Reading a nanobody interface with an AbrB family regulator

The target, an AbrB family transcriptional regulator from an unclassified Thermococcus (possibly one domain of it): METKEPLAKFHANINVKGQLVIPKKDREVLGLERDDVVEIIVRTIEREDSRLRILGSAYVVVKLSSRGLITIPEEIRKALNITPNTVLEVLVIGFHKFNELITEKGKTVLTQLNSRPFRIITPDEEEKLLKKSTAYYSYSISES

The starting nanobody: EVQLVESGGGLVQAGGSLRLSCVASGITIKNRQMAWYRQPPGNERDWVATIGNGLTDYADSVKGRFTVSRDNAKNTLYLQMNSLEPEDTATYYCWDQARDIWGQGTLVTVSS

The two are predicted to dock like this:
Amino acid sequence: METKEPLAKFHANINVKGQLVIPKKDREVLGLERDDVVEIIVRTIEREDSRLRILGSAYVVVKLSSRGLITIPEEIRKALNITPNTVLEVLVIGFHKFNELITEKGKTVLTQLNSRPFRIITPDEEEKLLKKSTAYYSYSISES
Amino acid sequence: EVQLVESGGGLVQAGGSLRLSCVASGITIKNRQMAWYRQPPGNERDWVATIGNGLTDYADSVKGRFTVSRDNAKNTLYLQMNSLEPEDTATYYCWDQARDIWGQGTLVTVSS
Repeated sequence: METKEPLAKFHANINVKGQLVIPKKDREVLGLERDDVVEIIVRTIEREDSRLRILGSAYVVVKLSSRGLITIPEEIRKALNITPNTVLEVLVIGFHKFNELITEKGKTVLTQLNSRPFRIITPDEEEKLLKKSTAYYSYSISES
Repeated sequence: EVQLVESGGGLVQAGGSLRLSCVASGITIKNRQMAWYRQPPGNERDWVATIGNGLTDYADSVKGRFTVSRDNAKNTLYLQMNSLEPEDTATYYCWDQARDIWGQGTLVTVSS
């Protein structure tokens, strides 16, 4: 059975400017560099006793800045009630290299991404996004 | 106990309007991510609209015709449905994401 796995999954808090860092090892594995564009799912979570609850979710297209920083849009921070005290669960579900984005094909991709660069999403939409990501980026096992 | 209770469904002619209400008890709906879903007869439950704090989103089939909103003082979520079509016939449910709680539903029937 094919599982729905993100390219990376981590926890973080934003700073006062709404920024968080994609962990260095995740950036190294994915080959992420400054000016690359990343597609993420951001979840707000809450611990209640021994359970974790997802309070809300969003899809965001963001540009990676120096030192692995990304900025969560103010509209999403408001919509999901995100403050620096909020623990976020972040799923990386896609990326686009800067050198590819400046090609003619890449400009079309960037235009499509920027047409709706963020939205609040439901679990059903999360599942669809993860399925699409897994299908596009799935690992292959090489036989030699 | 947390409850969501939908109301406002009924029979309406095509082109008409209805406003559905979802009254919450046991939780305060302010700033929560909540949604409306619908289940057409004999079909699966479909997403209709989502509301967060300051943002909304809609299924393509209802965009421009439906508006989700809430009244925090009344602890009530609304779905304003305009320009209704027979394809909008369904049982409508409200849903709270954090608690994963559904209402019992309210039936909307749109006749041609």

The site spans target strands (Arg53 to Ser57, and Ile120), a helix carrying Lys78 to Leu80, loop residues including Asn81, Arg116 and Ile121, and a helical stretch from Pro123. Numbering runs sequentially along each chain, without an antibody scheme. All structures and outcomes here are computed predictions, not measurements. Changes are always in the binder, and each design is built on and compared with the reference, the best design so far.

1. Q: Binder Asn31 in CDR1 hydrogen-bonds to target Asn81 through its backbone. Ala98 in CDR3 does likewise with target Arg53 and rests on Leu55. How would you characterise the predicted impact of p.Asn31Leu with p.Ala98Gly on the bound state? A: It is essentially unaltered, and the reference stays. Both new residues only graze the target, and binder Asn53 loses its bond to Asn81. These contacts may be dispensable, since losing them costs so little.

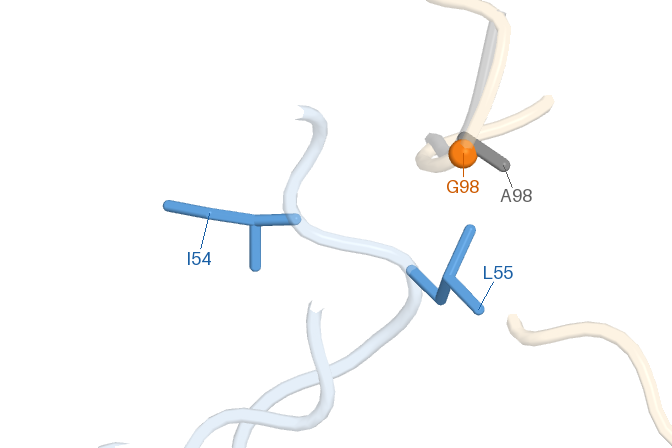
The p.Ala98Gly change beside target Ile54 and Leu55, with the old side chain gray, the new one orange and target residues blue. Each close-up shows one of several predicted models, with close polar atoms joined by dashes; the text counts only contacts that most of the models share.

2. Q: Binder Gln33 in CDR1 lies against target Gly56 and bonds to the Ile121 backbone, while Ala98 touches Arg53 and Leu55. Should p.Gln33Leu with p.Ala98Pro bind worse than the reference? A: Yes, far worse in the prediction. No reliable pose emerges. Leucine cannot make the side-chain hydrogen bond and proline constrains the backbone, but either change could be responsible.

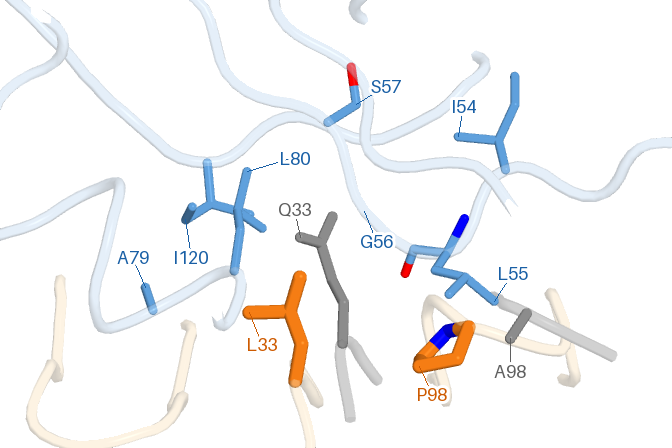
The p.Gln33Leu and p.Ala98Pro changes with target Ile54 to Ser57, Ala79, Leu80 and Ile120.

3. Q: Binder Trp95 in CDR3 sits against target Pro123. Would p.Trp95Met hurt the binder's grip? A: Yes, it is expected to weaken binding. The binder's placement becomes uncertain. A broad aromatic face suits a proline ring, and flexible methionine is probably a poor substitute.

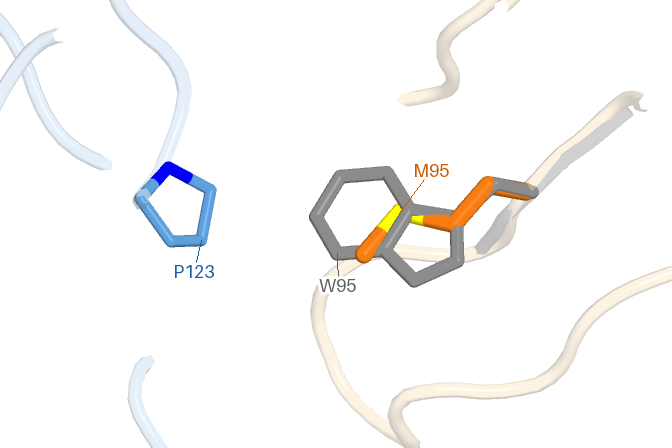
The p.Trp95Met change beside target Pro123.

4. Q: Binder Asn53 in CDR2 nestles against target Lys78 and Ala79, bonding to both backbones and to Asn81. Is binding preserved with p.Asn53Lys? A: No, predicted binding is greatly reduced, and no dependable complex appears. Asparagine's short amide both donates and accepts hydrogen bonds at this helix end. Lysine likely cannot reproduce that, and it brings positive charge near Lys78.

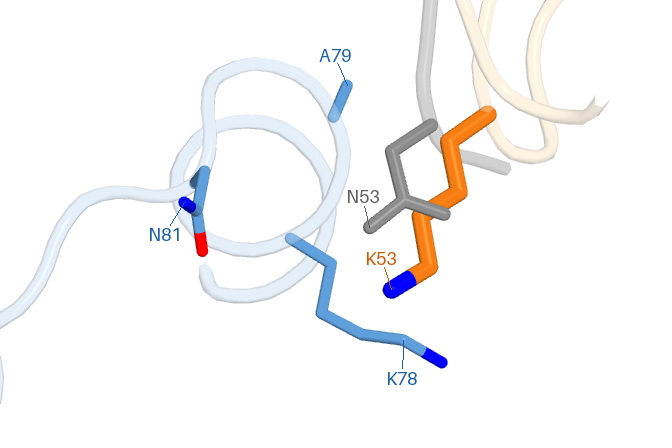
The p.Asn53Lys change with target Lys78, Ala79 and Asn81.

5. Q: Binder Gln97 in CDR3 leans on target Leu55. What does p.Gln97Glu do to the bound state? A: The modelled bound state is strongly destabilised, leaving no trustworthy pose. The shape hardly changes, so charge is the likely cause: the target has acidic residues nearby, including Glu126.

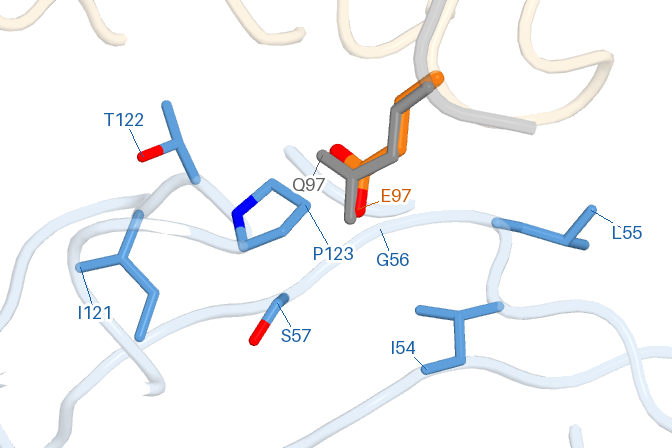
The p.Gln97Glu change with target Ile54 to Ser57 and Ile121 to Pro123.

6. Q: Take the same Gln97, still against target Leu55. Should p.Gln97Arg bind worse than the reference? A: No, it is predicted to bind better, and it becomes the reference. Arg97 lies along target Gly56 and Pro123, hydrogen-bonds to Ser57 and the Ile121 backbone, and forms a salt bridge with Glu126. Binder Gln33 also gains a bond to the Ser57 backbone. Arginine's reach and its charged, multi-donor tip appear to tie the strand to the acidic helix.

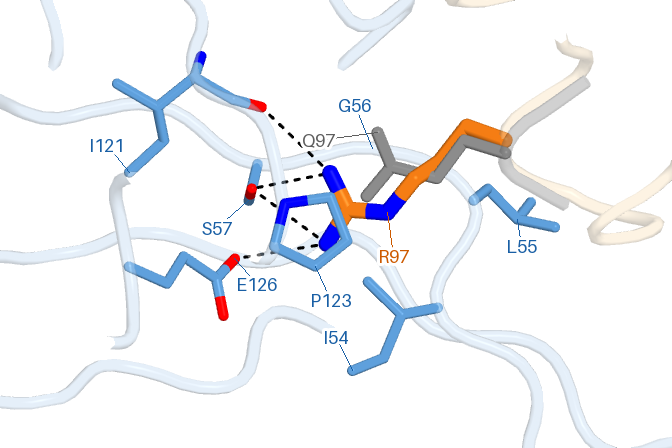
The p.Gln97Arg change with target Ile54 to Ser57, Ile121, Pro123 and Glu126.

7. Q: Binder Asn31 touches and bonds to target Asn81, and Arg97 links Ser57, Ile121 and Glu126. Would p.Asn31Tyr with p.Arg97Lys hurt the grip? A: Yes, computed binding weakens sharply, and the pose is unresolved. Lysine keeps the charge but may be unable to serve so many partners at once. The bulky tyrosine could also be to blame.

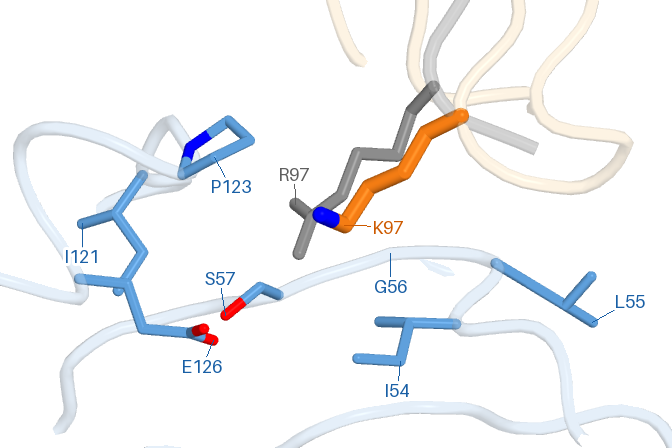
The p.Arg97Lys change with target Ile54 to Ser57, Ile121, Pro123 and Glu126.

8. Q: Binder Asn53 bonds to target Lys78, Ala79 and Asn81, while Arg99 in CDR3 sits near the like-charged target Arg53. Does binding survive p.Asn53Asp with p.Arg99Thr? A: It is predicted to be reduced. Asp53 still touches Lys78 and keeps the backbone bond with Ala79, but the bonds to Lys78 and Asn81 vanish, as does binder Asn31's bond to Asn81. Thr99 merely brushes Arg53, and Arg97 gains contact with Leu55. Losing the amide donor is a plausible cause, though the pairing prevents certainty.

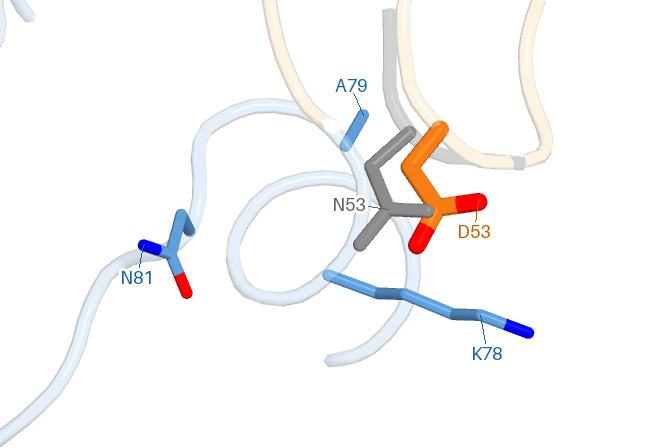
The p.Asn53Asp change with target Lys78, Ala79 and Asn81.

9. Q: Return to Asn31, beside target Asn81, and Arg97, with its hydrogen bonds and bridge to Glu126. How do p.Asn31His and p.Arg97Trp affect the bound state? A: It is destabilised in the model. Trp97 spreads over target Ile54 to Ser57 and Ile121 to Pro123, bonding to the Ile54 backbone, but arginine's polar links are gone. His31 touches Asn81 without bonding, and binder Asn53 loses its bond there too. Broader packing apparently does not repay the combined polar losses.

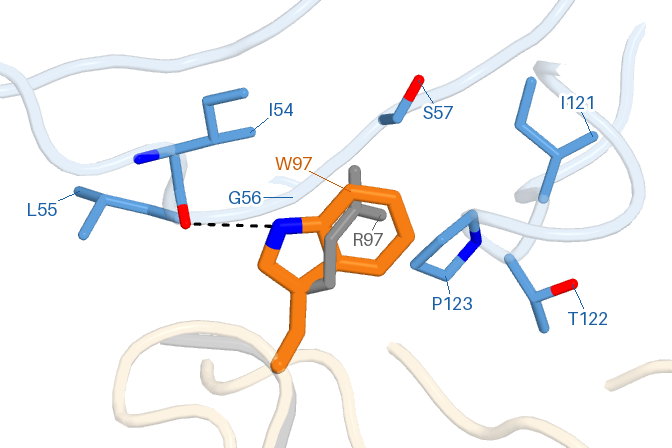
The p.Arg97Trp change with target Ile54 to Ser57 and Ile121 to Pro123.

10. Q: Binder Gly52 in CDR2 scarcely reaches target Ala79 and Ile120, and Arg97 holds Ser57, Ile121 and Glu126. Should p.Gly52Phe with p.Arg97Tyr bind worse than the reference? A: Yes, it is expected to be much worse. No convincing arrangement is found. Tyrosine forfeits the salt bridge and phenylalanine may crowd the space at 52, but their effects cannot be separated.

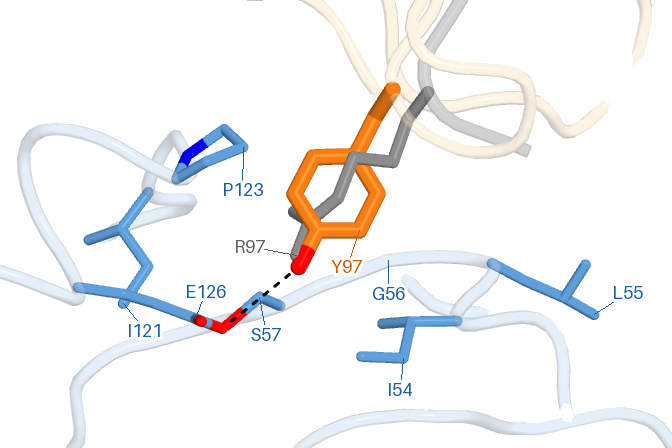
The p.Arg97Tyr change with target Ile54 to Ser57, Ile121, Pro123 and Glu126.

11. Q: Binder Arg99 still faces the positive charge of target Arg53. Would p.Arg99Trp hurt the grip? A: No, predicted binding holds steady, and the reference stays. Trp99 makes only glancing contact with Arg53. Removing the like charge brings no clear gain, suggesting that this position is peripheral.

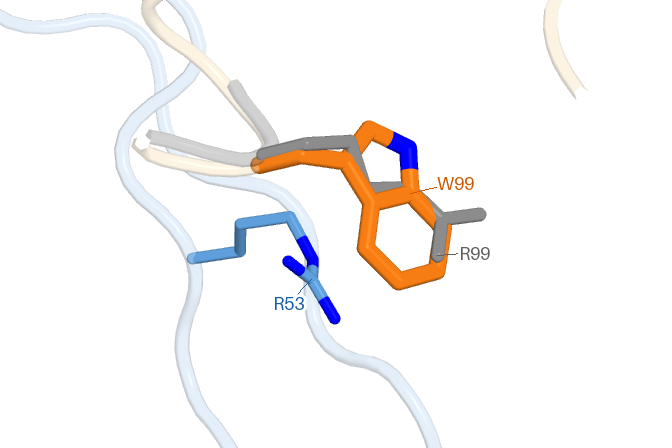
The p.Arg99Trp change beside target Arg53.

12. Q: Binder Gln33 touches target Gly56 and bonds to the Ser57 and Ile121 backbones, while Gly54 in CDR2 just skims Lys78. Is binding preserved with p.Gln33Trp and p.Gly54Tyr? A: No, it falls steeply in the prediction. Without a credible pose the cause is unclear. Tryptophan may be too large for its space, or tyrosine may disturb the loop.

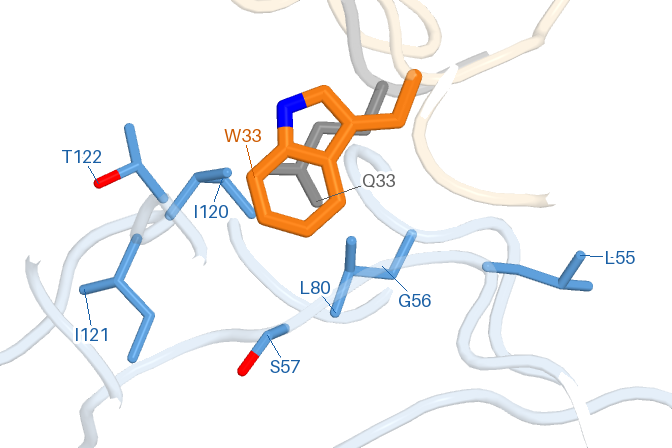
The p.Gln33Trp change with target Leu55 to Ser57, Leu80 and Ile120 to Thr122.

13. Q: Gln33 has those same contacts, and Gly52 hovers by target Ala79 and Ile120. How would you characterise the impact of p.Gln33Phe with p.Gly52Ala? A: The computed bound state is stabilised, and both changes join the reference. Phe33 gives up the hydrogen bonds and fits against target Gly56, Leu80 and Ile120. Ala52 now meets Ala79 and Ile120, and Arg97 adds contact with Leu55. Together the changes seem to fill a hydrophobic patch, though neither can claim the credit alone.

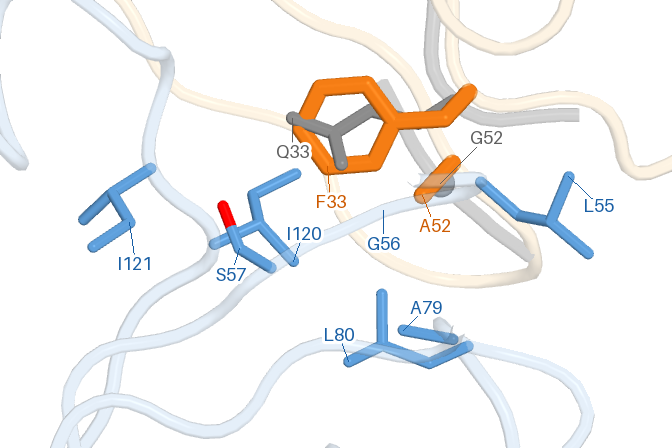
The p.Gln33Phe and p.Gly52Ala changes with target Leu55 to Ser57, Ala79, Leu80, Ile120 and Ile121.

14. Q: Binder Gly54 hardly touches target Lys78. Asp57, also in CDR2, forms a salt bridge with target Arg116 but lies near the like-charged Glu125. Should p.Gly54His with p.Asp57Glu bind worse than the reference? A: No, it is modelled to bind better, and both are carried forward. Glu57 keeps the bridge, adds contact with Ile120 and no longer sits close to Glu125. His54 has no consistent target contact. The longer acid is the more visible explanation, but an indirect histidine effect remains possible.

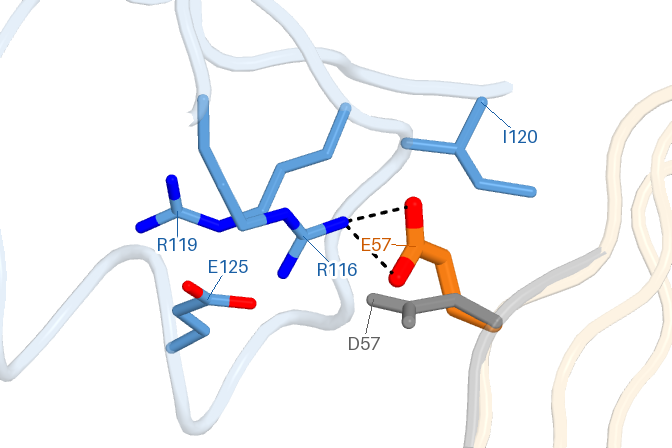
The p.Asp57Glu change with target Arg116, Arg119, Ile120 and Glu125.

15. Q: Binder Asn31 bonds to target Asn81 through its backbone, and Ala52 rests on Ala79 and Ile120. Would p.Asn31Ser with p.Ala52Ile hurt the grip? A: Yes, predicted binding is far weaker. Ser31 barely reaches Asn81, and binder Ala98 leaves target Leu55. Yet Ile52 adds contact with Leu80, binder Tyr37 bonds to Asp124, and binder Leu55 meets Glu75. These contacts do not explain so large a drop, although the branched isoleucine may strain a tight fit.

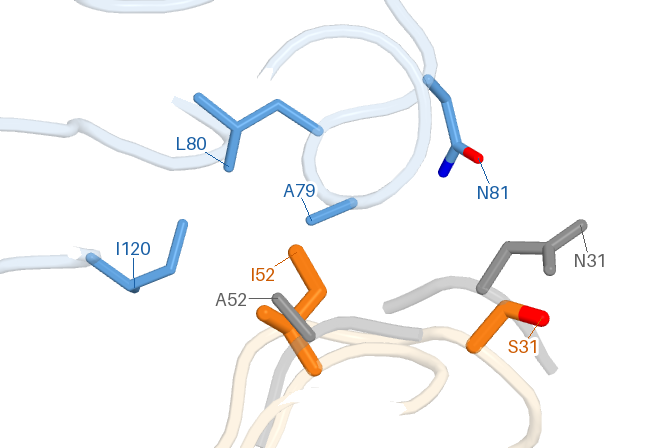
The p.Ala52Ile and p.Asn31Ser changes with target Ala79, Leu80, Asn81 and Ile120.

The best overall is design 14, carrying p.Gln33Phe, p.Gly52Ala, p.Gly54His, p.Asp57Glu and p.Gln97Arg. It has a confidently modelled interface and is predicted to bind far better than the start.

Its sequence: EVQLVESGGGLVQAGGSLRLSCVASGITIKNRFMAWYRQPPGNERDWVATIANHLTEYADSVKGRFTVSRDNAKNTLYLQMNSLEPEDTATYYCWDRARDIWGQGTLVTVSS

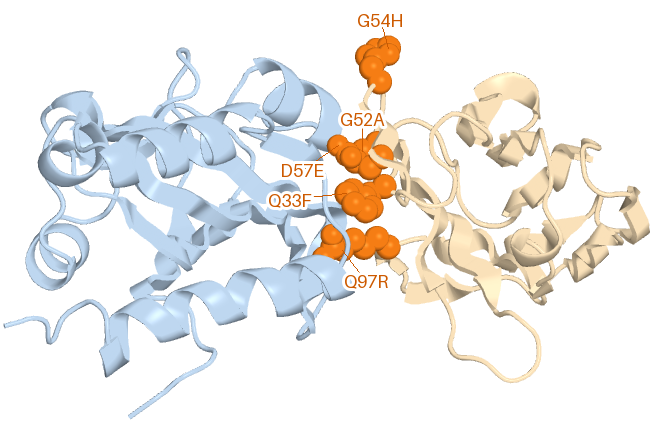
The whole final complex, with the target pale blue, the binder pale orange and side chains that differ from the start as orange spheres.

What does this target want? The predictions favor arginine at binder position 97, reaching target Ser57, Ile121 and Glu126; tryptophan at 95 against Pro123; and asparagine at 53 for the helix end and Asn81. Single changes support each of these. From paired changes, they favor phenylalanine at 33 with alanine at 52 on the hydrophobic patch around target Ile120, and glutamate at 57 facing Arg116, accompanied by histidine at 54. Position 99 appears tolerant.

The predictions disfavor an acid at 97, lysine at 53 and methionine at 95. With less certainty, they also argue against other replacements for Arg97, aspartate at 53, leucine or tryptophan at 33, proline at 98, tyrosine at 54 and bulky residues at 52.